# Side-chain swaps in a minibinder against citrate lyase holo-[acyl-carrier protein] synthase

Target, the synthase from Bacillota: MSSLHQKVLEAKEERSLFQSELRNKHGLPVISLTLNLPGGFEGYEGWEAVFKKSRDIISKTFSQGIVEHHHRLGKWGPEGFWVVNLPAETVKKQTIEIEENHFFGRIFDLDVLNEAGTILSRRDFSMEGRQCVVCEKPALSCYRGQSHELWEVKEKVEEIICKGLSRDV

Starting binder, 66 residues: MIEVYREMYEAVQKIADYLIAQGPFAFDDPEEDRKILRDLVRLLQFLERLIEEEERRRRRRRRRRR

Predicted starting complex, target first:
Amino acid sequence: MSSLHQKVLEAKEERSLFQSELRNKHGLPVISLTLNLPGGFEGYEGWEAVFKKSRDIISKTFSQGIVEHHHRLGKWGPEGFWVVNLPAETVKKQTIEIEENHFFGRIFDLDVLNEAGTILSRRDFSMEGRQCVVCEKPALSCYRGQSHELWEVKEKVEEIICKGLSRDV
Amino acid sequence: MIEVYREMYEAVQKIADYLIAQGPFAFDDPEEDRKILRDLVRLLQFLERLIEEEERRRRRRRRRRR
Repeated sequence: MSSLHQKVLEAKEERSLFQSELRNKHGLPVISLTLNLPGGFEGYEGWEAVFKKSRDIISKTFSQGIVEHHHRLGKWGPEGFWVVNLPAETVKKQTIEIEENHFFGRIFDLDVLNEAGTILSRRDFSMEGRQCVVCEKPALSCYRGQSHELWEVKEKVEEIICKGLSRDV
Repeated sequence: MIEVYREMYEAVQKIADYLIAQGPFAFDDPEEDRKILRDLVRLLQFLERLIEEEERRRRRRRRRRR
């Protein structure tokens, strides 16, 4: 049990280090992407296709600005990284638009490390936090109220994946 | 004491599970998310050690009484 939490922590730490290495190399903002798949990515059919969709939309959105990119399977799931030659604030706003507007957007977790090595947050832009995948309320509100059990969240996420892939979003 | 440690372990585990399940949705700052998870993992490991030590101590006491 503690080995699962340790594995998740290690994945987060390794991702942070690699993102920082890319920023150090280029002096440019770096996007990292993970998939929010509660309970672990291996429990969801179609996660590979969802990951590909995430890479497709990022490539489309930032195509002329992408300097370097990587994708890999981390310890807790797939991870993508893009070095983008655009102002970090522009990059962050566009990643938020992806999270809010893409059919899989609530599954996408896009982080932006700015040119100075600081992770940008939605609060830096006076924006609300991410939406809950189950009820579309702010996720923090659902978290505090314990409004949903893990199995409910998993079923909703599975439904989103199934619908999105069948529609080829 | 072991019962208390087990209750604490279960409570911390529930928090850690919930954080992992809601992760980036719970906090809009991945650095805060990572720091909180690190502290929870450390606390779980500490409680596991205390539980294991108490189990070994109780087994030795039972064997000596027989």

The binder's two helices meet a helical stretch of the target carrying His5, Val8, Leu9, Lys12 and Glu13. Binder residues in and around the connecting loop reach further across the target, to Asn36, Ile119, Val133 and Tyr143.

All structures and outcomes here are computed predictions, not laboratory measurements. Each variant makes swaps in the current lead, meaning the best binder so far, and is compared with it.

## Phe25Trp + Arg63Gly

With Phe25Trp + Arg63Gly, the binder's predicted hold on the target tightens greatly. In helix 1, Phe25 rests against target Asn36, Val133 and Ala139. Tryptophan keeps the first two, adds Pro38, Val153 and Val157, and hydrogen-bonds to the target backbone at Arg106. Binder position 63 makes no lasting contact either way, so the larger ring with its NH donor is the likelier cause, though neither swap is tested alone. Both carry forward into the current lead.

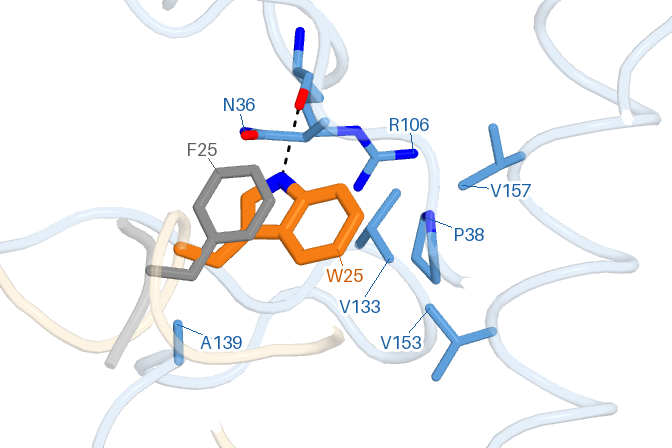
Phe25Trp, with the old side chain gray, the new one orange, and target residues including Asn36, Arg106 and Val153 blue. These views use one predicted model apiece and draw its polar contacts as dashes; a bond that most other predictions lack is treated as absent in the text.

## Asp28Thr

After Asp28Thr, affinity is expected to fall sharply. In the binder's loop, Asp28 lies against target Ser121 and Arg122 and hydrogen-bonds to the latter's backbone. Threonine holds none of these contacts, which suggests that the carboxylate anchors the loop.

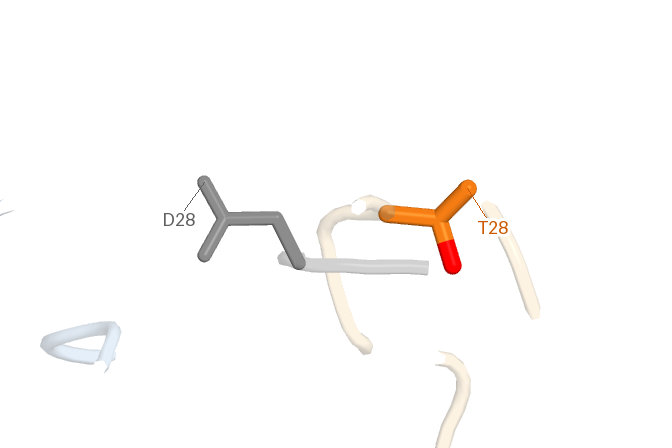
Asp28Thr, with the old binder laid onto the new pose and no target residue near enough to draw.

## Gln13Asp + Asp29Glu

Our model estimates that Gln13Asp + Asp29Glu diminishes binding. Binder position 13 only grazes the target before and after. In the loop, Glu29 trades a glancing contact with target Ile119 for packing against Ser121 and a salt bridge to Arg123. These apparent gains do not explain the decline.

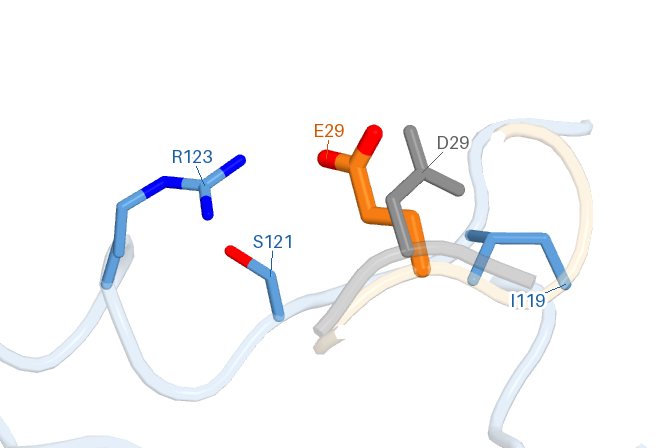
Asp29Glu beside target Ile119, Ser121 and Arg123.

## Gln13Met + Leu19Asn

The binder carrying Gln13Met + Leu19Asn roughly matches the current lead in predicted binding. In helix 1, Met13 settles against target His5, which glutamine only brushes. Asn19 keeps leucine's contact with target Tyr143 and adds a hydrogen bond to it. The extra contacts bring no net benefit, and neither swap is kept.

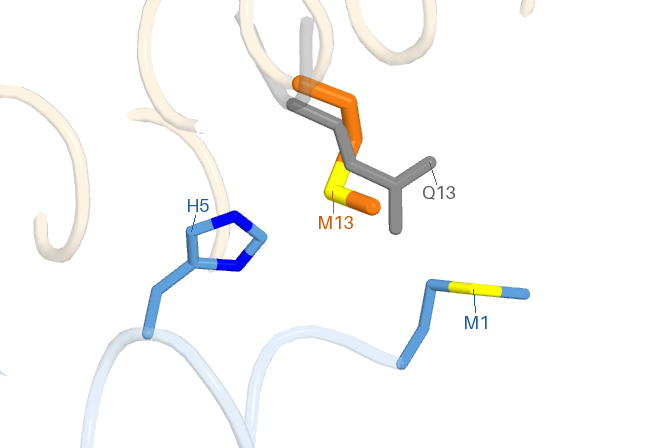
Gln13Met near target Met1 and His5.

## Leu19Val + Asp33Thr

Leu19Val + Asp33Thr is predicted to make a far looser binder. In the current lead, Leu19 touches target Tyr143, and Asp33 in helix 2 pairs with target Lys12. The variant cannot be placed reliably, so its contacts are unknown. Losing the charge may matter, as may putting two beta-branched residues into helices.

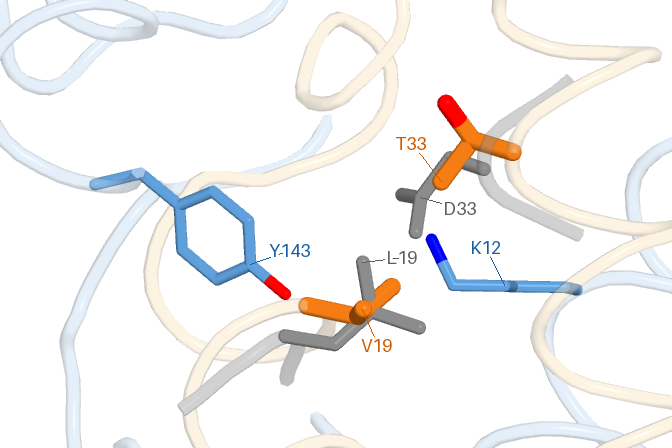
Leu19Val + Asp33Thr with target Lys12 and Tyr143.

## Leu44Ala

Under Leu44Ala, the modelled interface becomes much weaker. Leu44 in helix 2 covers target His5, whereas alanine meets target Met1 instead. Binder Val41 also loses His5, so a methyl group seems too small to maintain the packing around that ring.

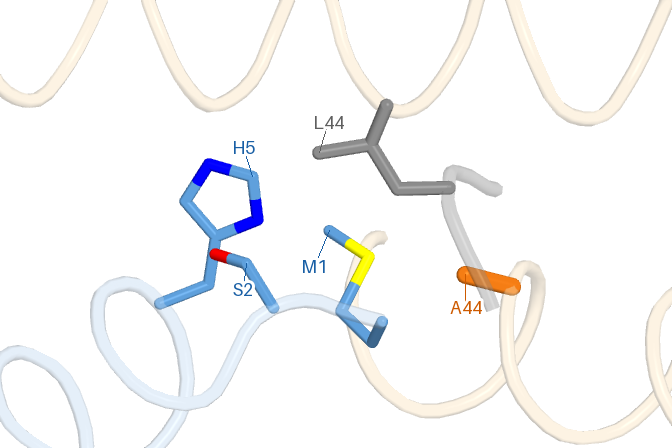
Leu44Ala beside target Met1, Ser2 and His5.

## Val41Ala + Glu48Gly

With Val41Ala + Glu48Gly, the computed hold loosens greatly. In helix 2, Val41 sits against target His5 and Leu9, while Glu48 touches target Met1 and hydrogen-bonds to its backbone. No trustworthy pose emerges for the variant. Reduced packing and glycine's poor fit to a helix are both plausible causes.

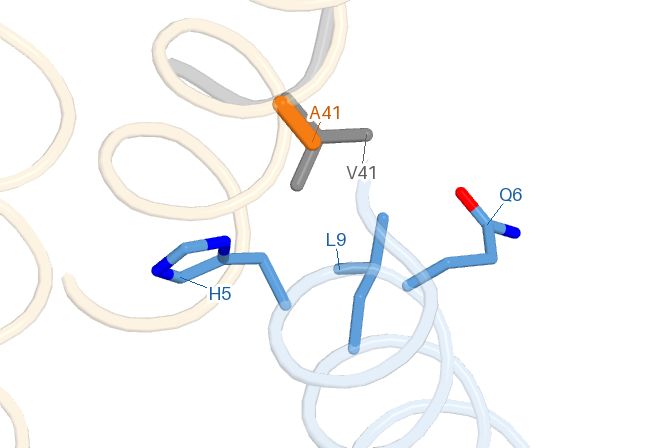
Val41Ala laid onto the earlier pose, with target His5, Gln6 and Leu9.

## Tyr18Asp + Leu44His

Given Tyr18Asp + Leu44His, predicted affinity drops steeply. Tyr18 in helix 1 contacts target Tyr143, Gln146 and Leu150 and hydrogen-bonds to the His148 backbone, while the short aspartate merely skims Tyr143. His44 gives up target His5, and binder Asp28 loses its anchoring contacts. Either swap could account for the damage.

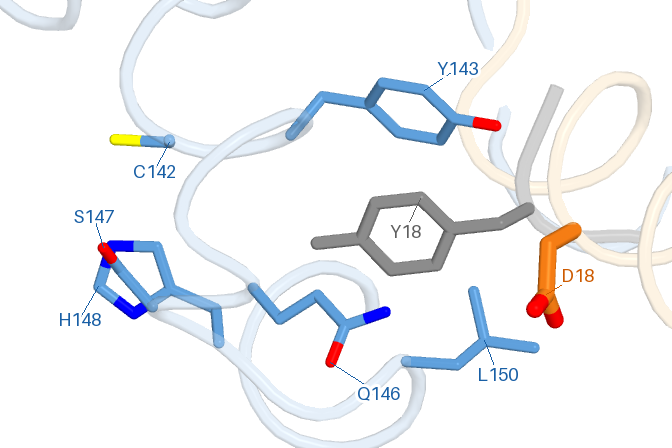
Tyr18Asp among target Tyr143, Gln146, His148 and Leu150.

## Asp28Trp + Glu48Tyr

Our model estimates that Asp28Trp + Glu48Tyr severely reduces binding. Aromatic rings replace the acids that hydrogen-bond to the target backbone at Arg122 and Met1, and the binder's placement becomes uncertain. Judging by Asp28Thr, losing the loop aspartate could be enough.

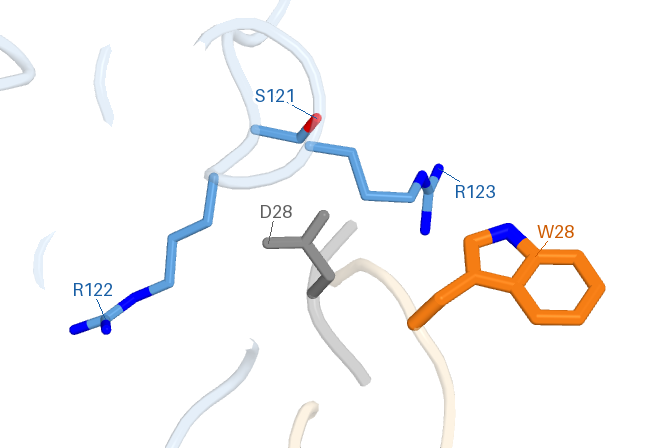
Asp28Trp laid onto the earlier pose, with target Ser121, Arg122 and Arg123.

## Asp29Asn

The binder carrying Asp29Asn outperforms the current lead in predicted binding and replaces it. This loop position only brushes target Ile119 in either form. The gains lie elsewhere: binder Tyr18 hydrogen-bonds to the backbone of target Tyr143, binder Gln22 packs against that tyrosine, and binder Glu31 meets Ile119. Removing a charge from an acidic stretch may help the neighbors settle.

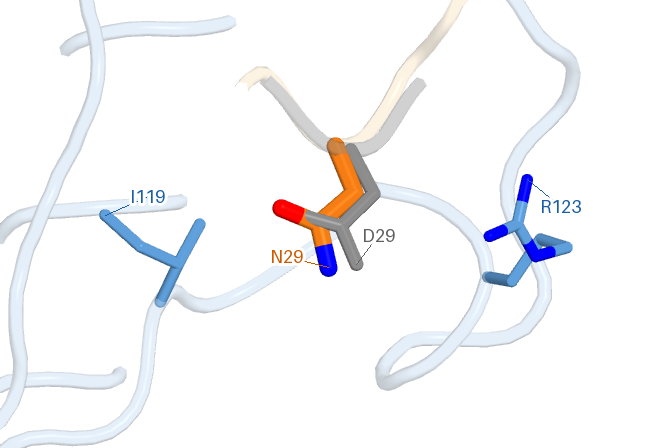
Asp29Asn near target Ile119 and Arg123.

## Pro30Ser

Pro30Ser is expected to make a much looser binder. At the start of helix 2, Pro30 rests on target Asp111 and Ile119, while serine scarcely reaches Ile119. Binder Gln22 and Trp25 also lose their hydrogen bonds to the target backbone. Proline probably supplies both nonpolar contact and the rigidity that positions nearby residues.

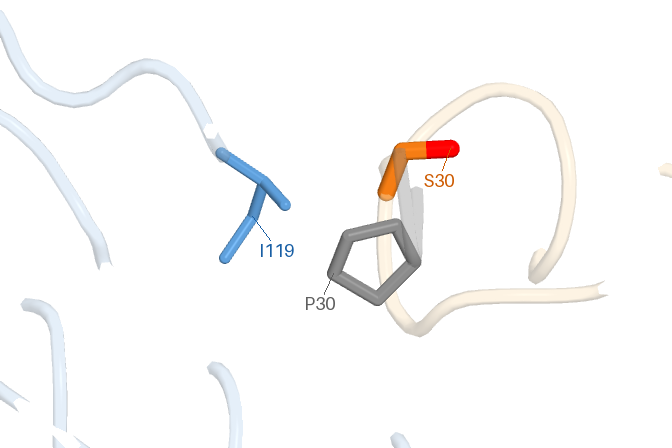
Pro30Ser with target Ile119, the old binder laid onto the new pose.

## Trp25Arg

Under Trp25Arg, the predicted interface weakens. Arginine forms a salt bridge with target Asp109 but abandons tryptophan's largely nonpolar pocket, and the pose shifts. The charge pair apparently cannot repay the lost packing.

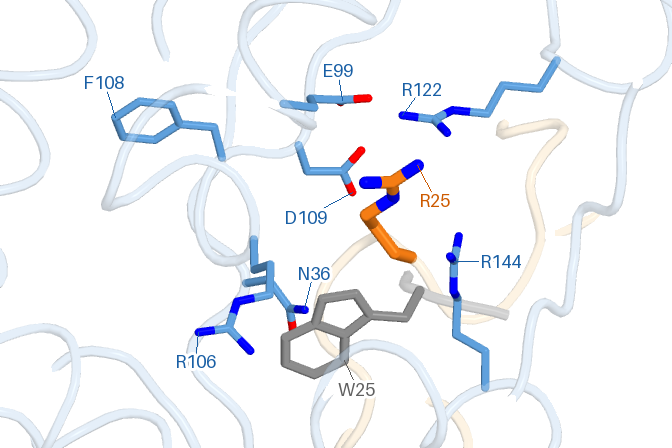
Trp25Arg with target residues including Asn36, Arg106 and Asp109.

## Gln13Glu + Asp33Arg

With Gln13Glu + Asp33Arg, the modelled hold slackens greatly. Binder position 13 loses target His5, Arg33 pairs with target Glu13 instead of Lys12, and the binder moves. Reversing the charge beside Lys12 is a plausible cause, but it is not tested alone.

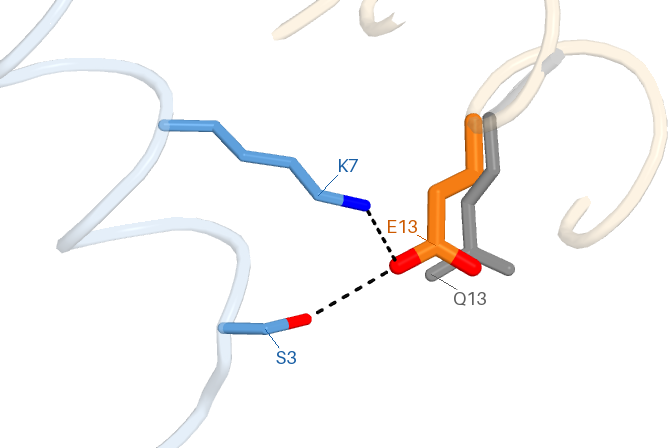
Gln13Glu with target Ser3 and Lys7, the old binder laid onto the new pose.

## Trp25Leu

After Trp25Leu, affinity is expected to stay about the same. Leucine keeps target Val133 and adds Arg130, but loses tryptophan's other contacts, including the Arg106 hydrogen bond. A smaller hydrophobic residue seems to suffice, perhaps helped by rearranged contacts at binder Tyr18 and Leu19. The current lead keeps tryptophan.

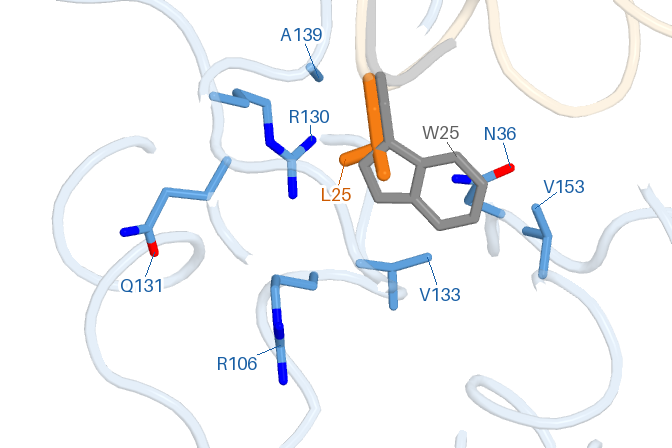
Trp25Leu with target residues including Arg106, Arg130 and Val133.

## Glu31Arg

Our model estimates that Glu31Arg weakens binding. Both side chains, early in helix 2, lie against target Ile119, so local packing offers no explanation. Further away, binder Tyr18 loses its hydrogen bond to the backbone of target Tyr143.

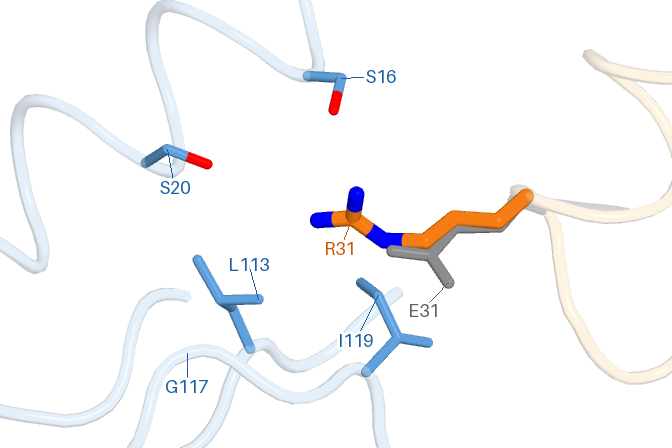
Glu31Arg with target residues including Ser16, Leu113 and Ile119.

## Leu44Asn

The binder carrying Leu44Asn falls short of the current lead in predicted binding. Asparagine lets go of target His5, and binder Gln45 loses its hydrogen bond to target Gln6. New polar contacts elsewhere do not appear to compensate, again pointing to a need for leucine's nonpolar bulk.

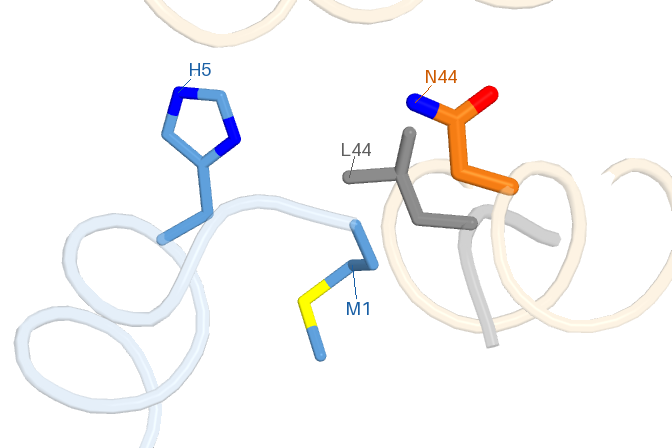
Leu44Asn near target Met1 and His5.

## Glu48Lys

Glu48Lys is predicted to leave the binder neither tighter nor looser, and is not kept. In the current lead, Glu48 hardly reaches target Met1, and lysine makes no stable contact. The position seems too peripheral for its charge to matter.

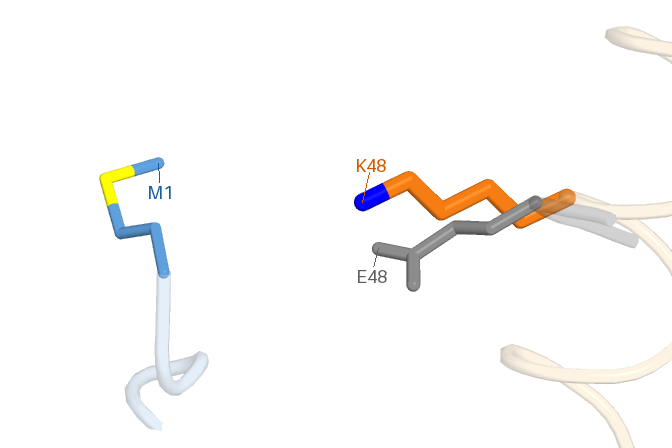
Glu48Lys with target Met1.

## Asp17Ser + Pro30Ser

Under Asp17Ser + Pro30Ser, the computed interface becomes far weaker. Ser17 in helix 1 preserves aspartate's hydrogen bond to target His5, while Ser30 again loses the packing against target Asp111 and Ile119. Pro30Ser alone causes a large predicted loss, so the effect of Asp17Ser remains unclear.

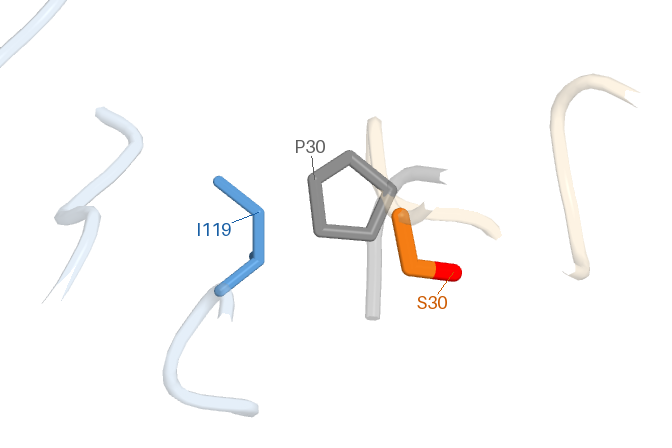
Pro30Ser beside target Ile119, with the old binder laid onto the new pose.

## Trp25Ser

With Trp25Ser, the binder's predicted hold loosens drastically. All of tryptophan's contacts give way to a backbone hydrogen bond to target Asp109, and binder Tyr18, Gln22 and Ala26 lose contacts too. Serine is probably too small to offer either the packing of leucine or the partly compensating salt bridge of arginine.

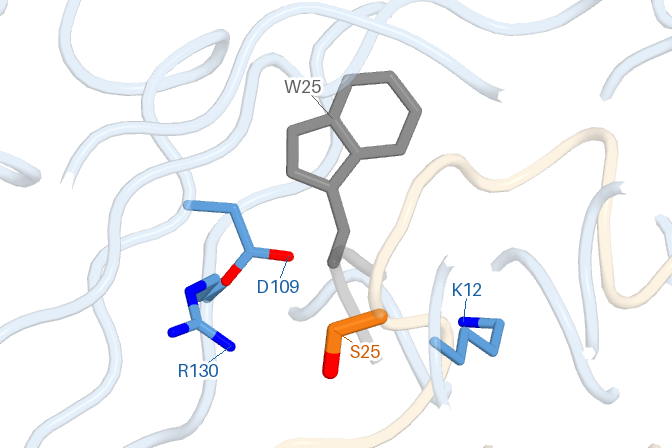
Trp25Ser with target Lys12, Asp109 and Arg130, the old binder laid onto the new pose.

## What the target wants from a binder

The best design carries Phe25Trp + Asp29Asn + Arg63Gly. It is predicted to bind far better than the start, with a confidently modelled interface.

Final sequence: MIEVYREMYEAVQKIADYLIAQGPWAFDNPEEDRKILRDLVRLLQFLERLIEEEERRRRRRRGRRR

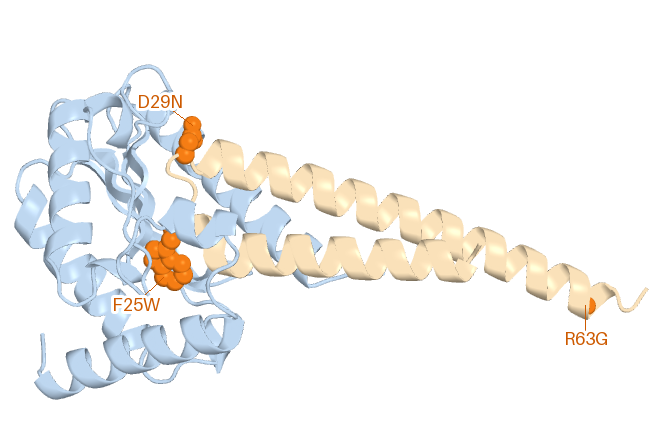
The whole final complex, with the target pale blue, the binder pale orange, and the side chains that differ from the start as orange spheres.

The predictions favor a hydrophobic residue at binder position 25, facing target Val133. Tryptophan and leucine perform alike, and both appear to beat phenylalanine, so shape probably matters too. Arginine and especially serine are disfavored there.

Around the binder's loop, they favor Asp28 against target Ser121, Arg122 and Arg123, a neutral asparagine at 29, and Pro30 on target Ile119, with glutamate preferred to arginine at 31. Further along helix 2, they favor leucine at 44 over smaller or polar residues, to cover target His5.

Binder Tyr18 against target Tyr143, an acid at 33 opposite target Lys12, and Val41 on target His5 and Leu9 also look worth keeping, though the evidence comes only from paired swaps. Binder position 48 accepts either charge. In these predictions, the trade to avoid is giving up nonpolar packing for a new salt bridge or hydrogen bond.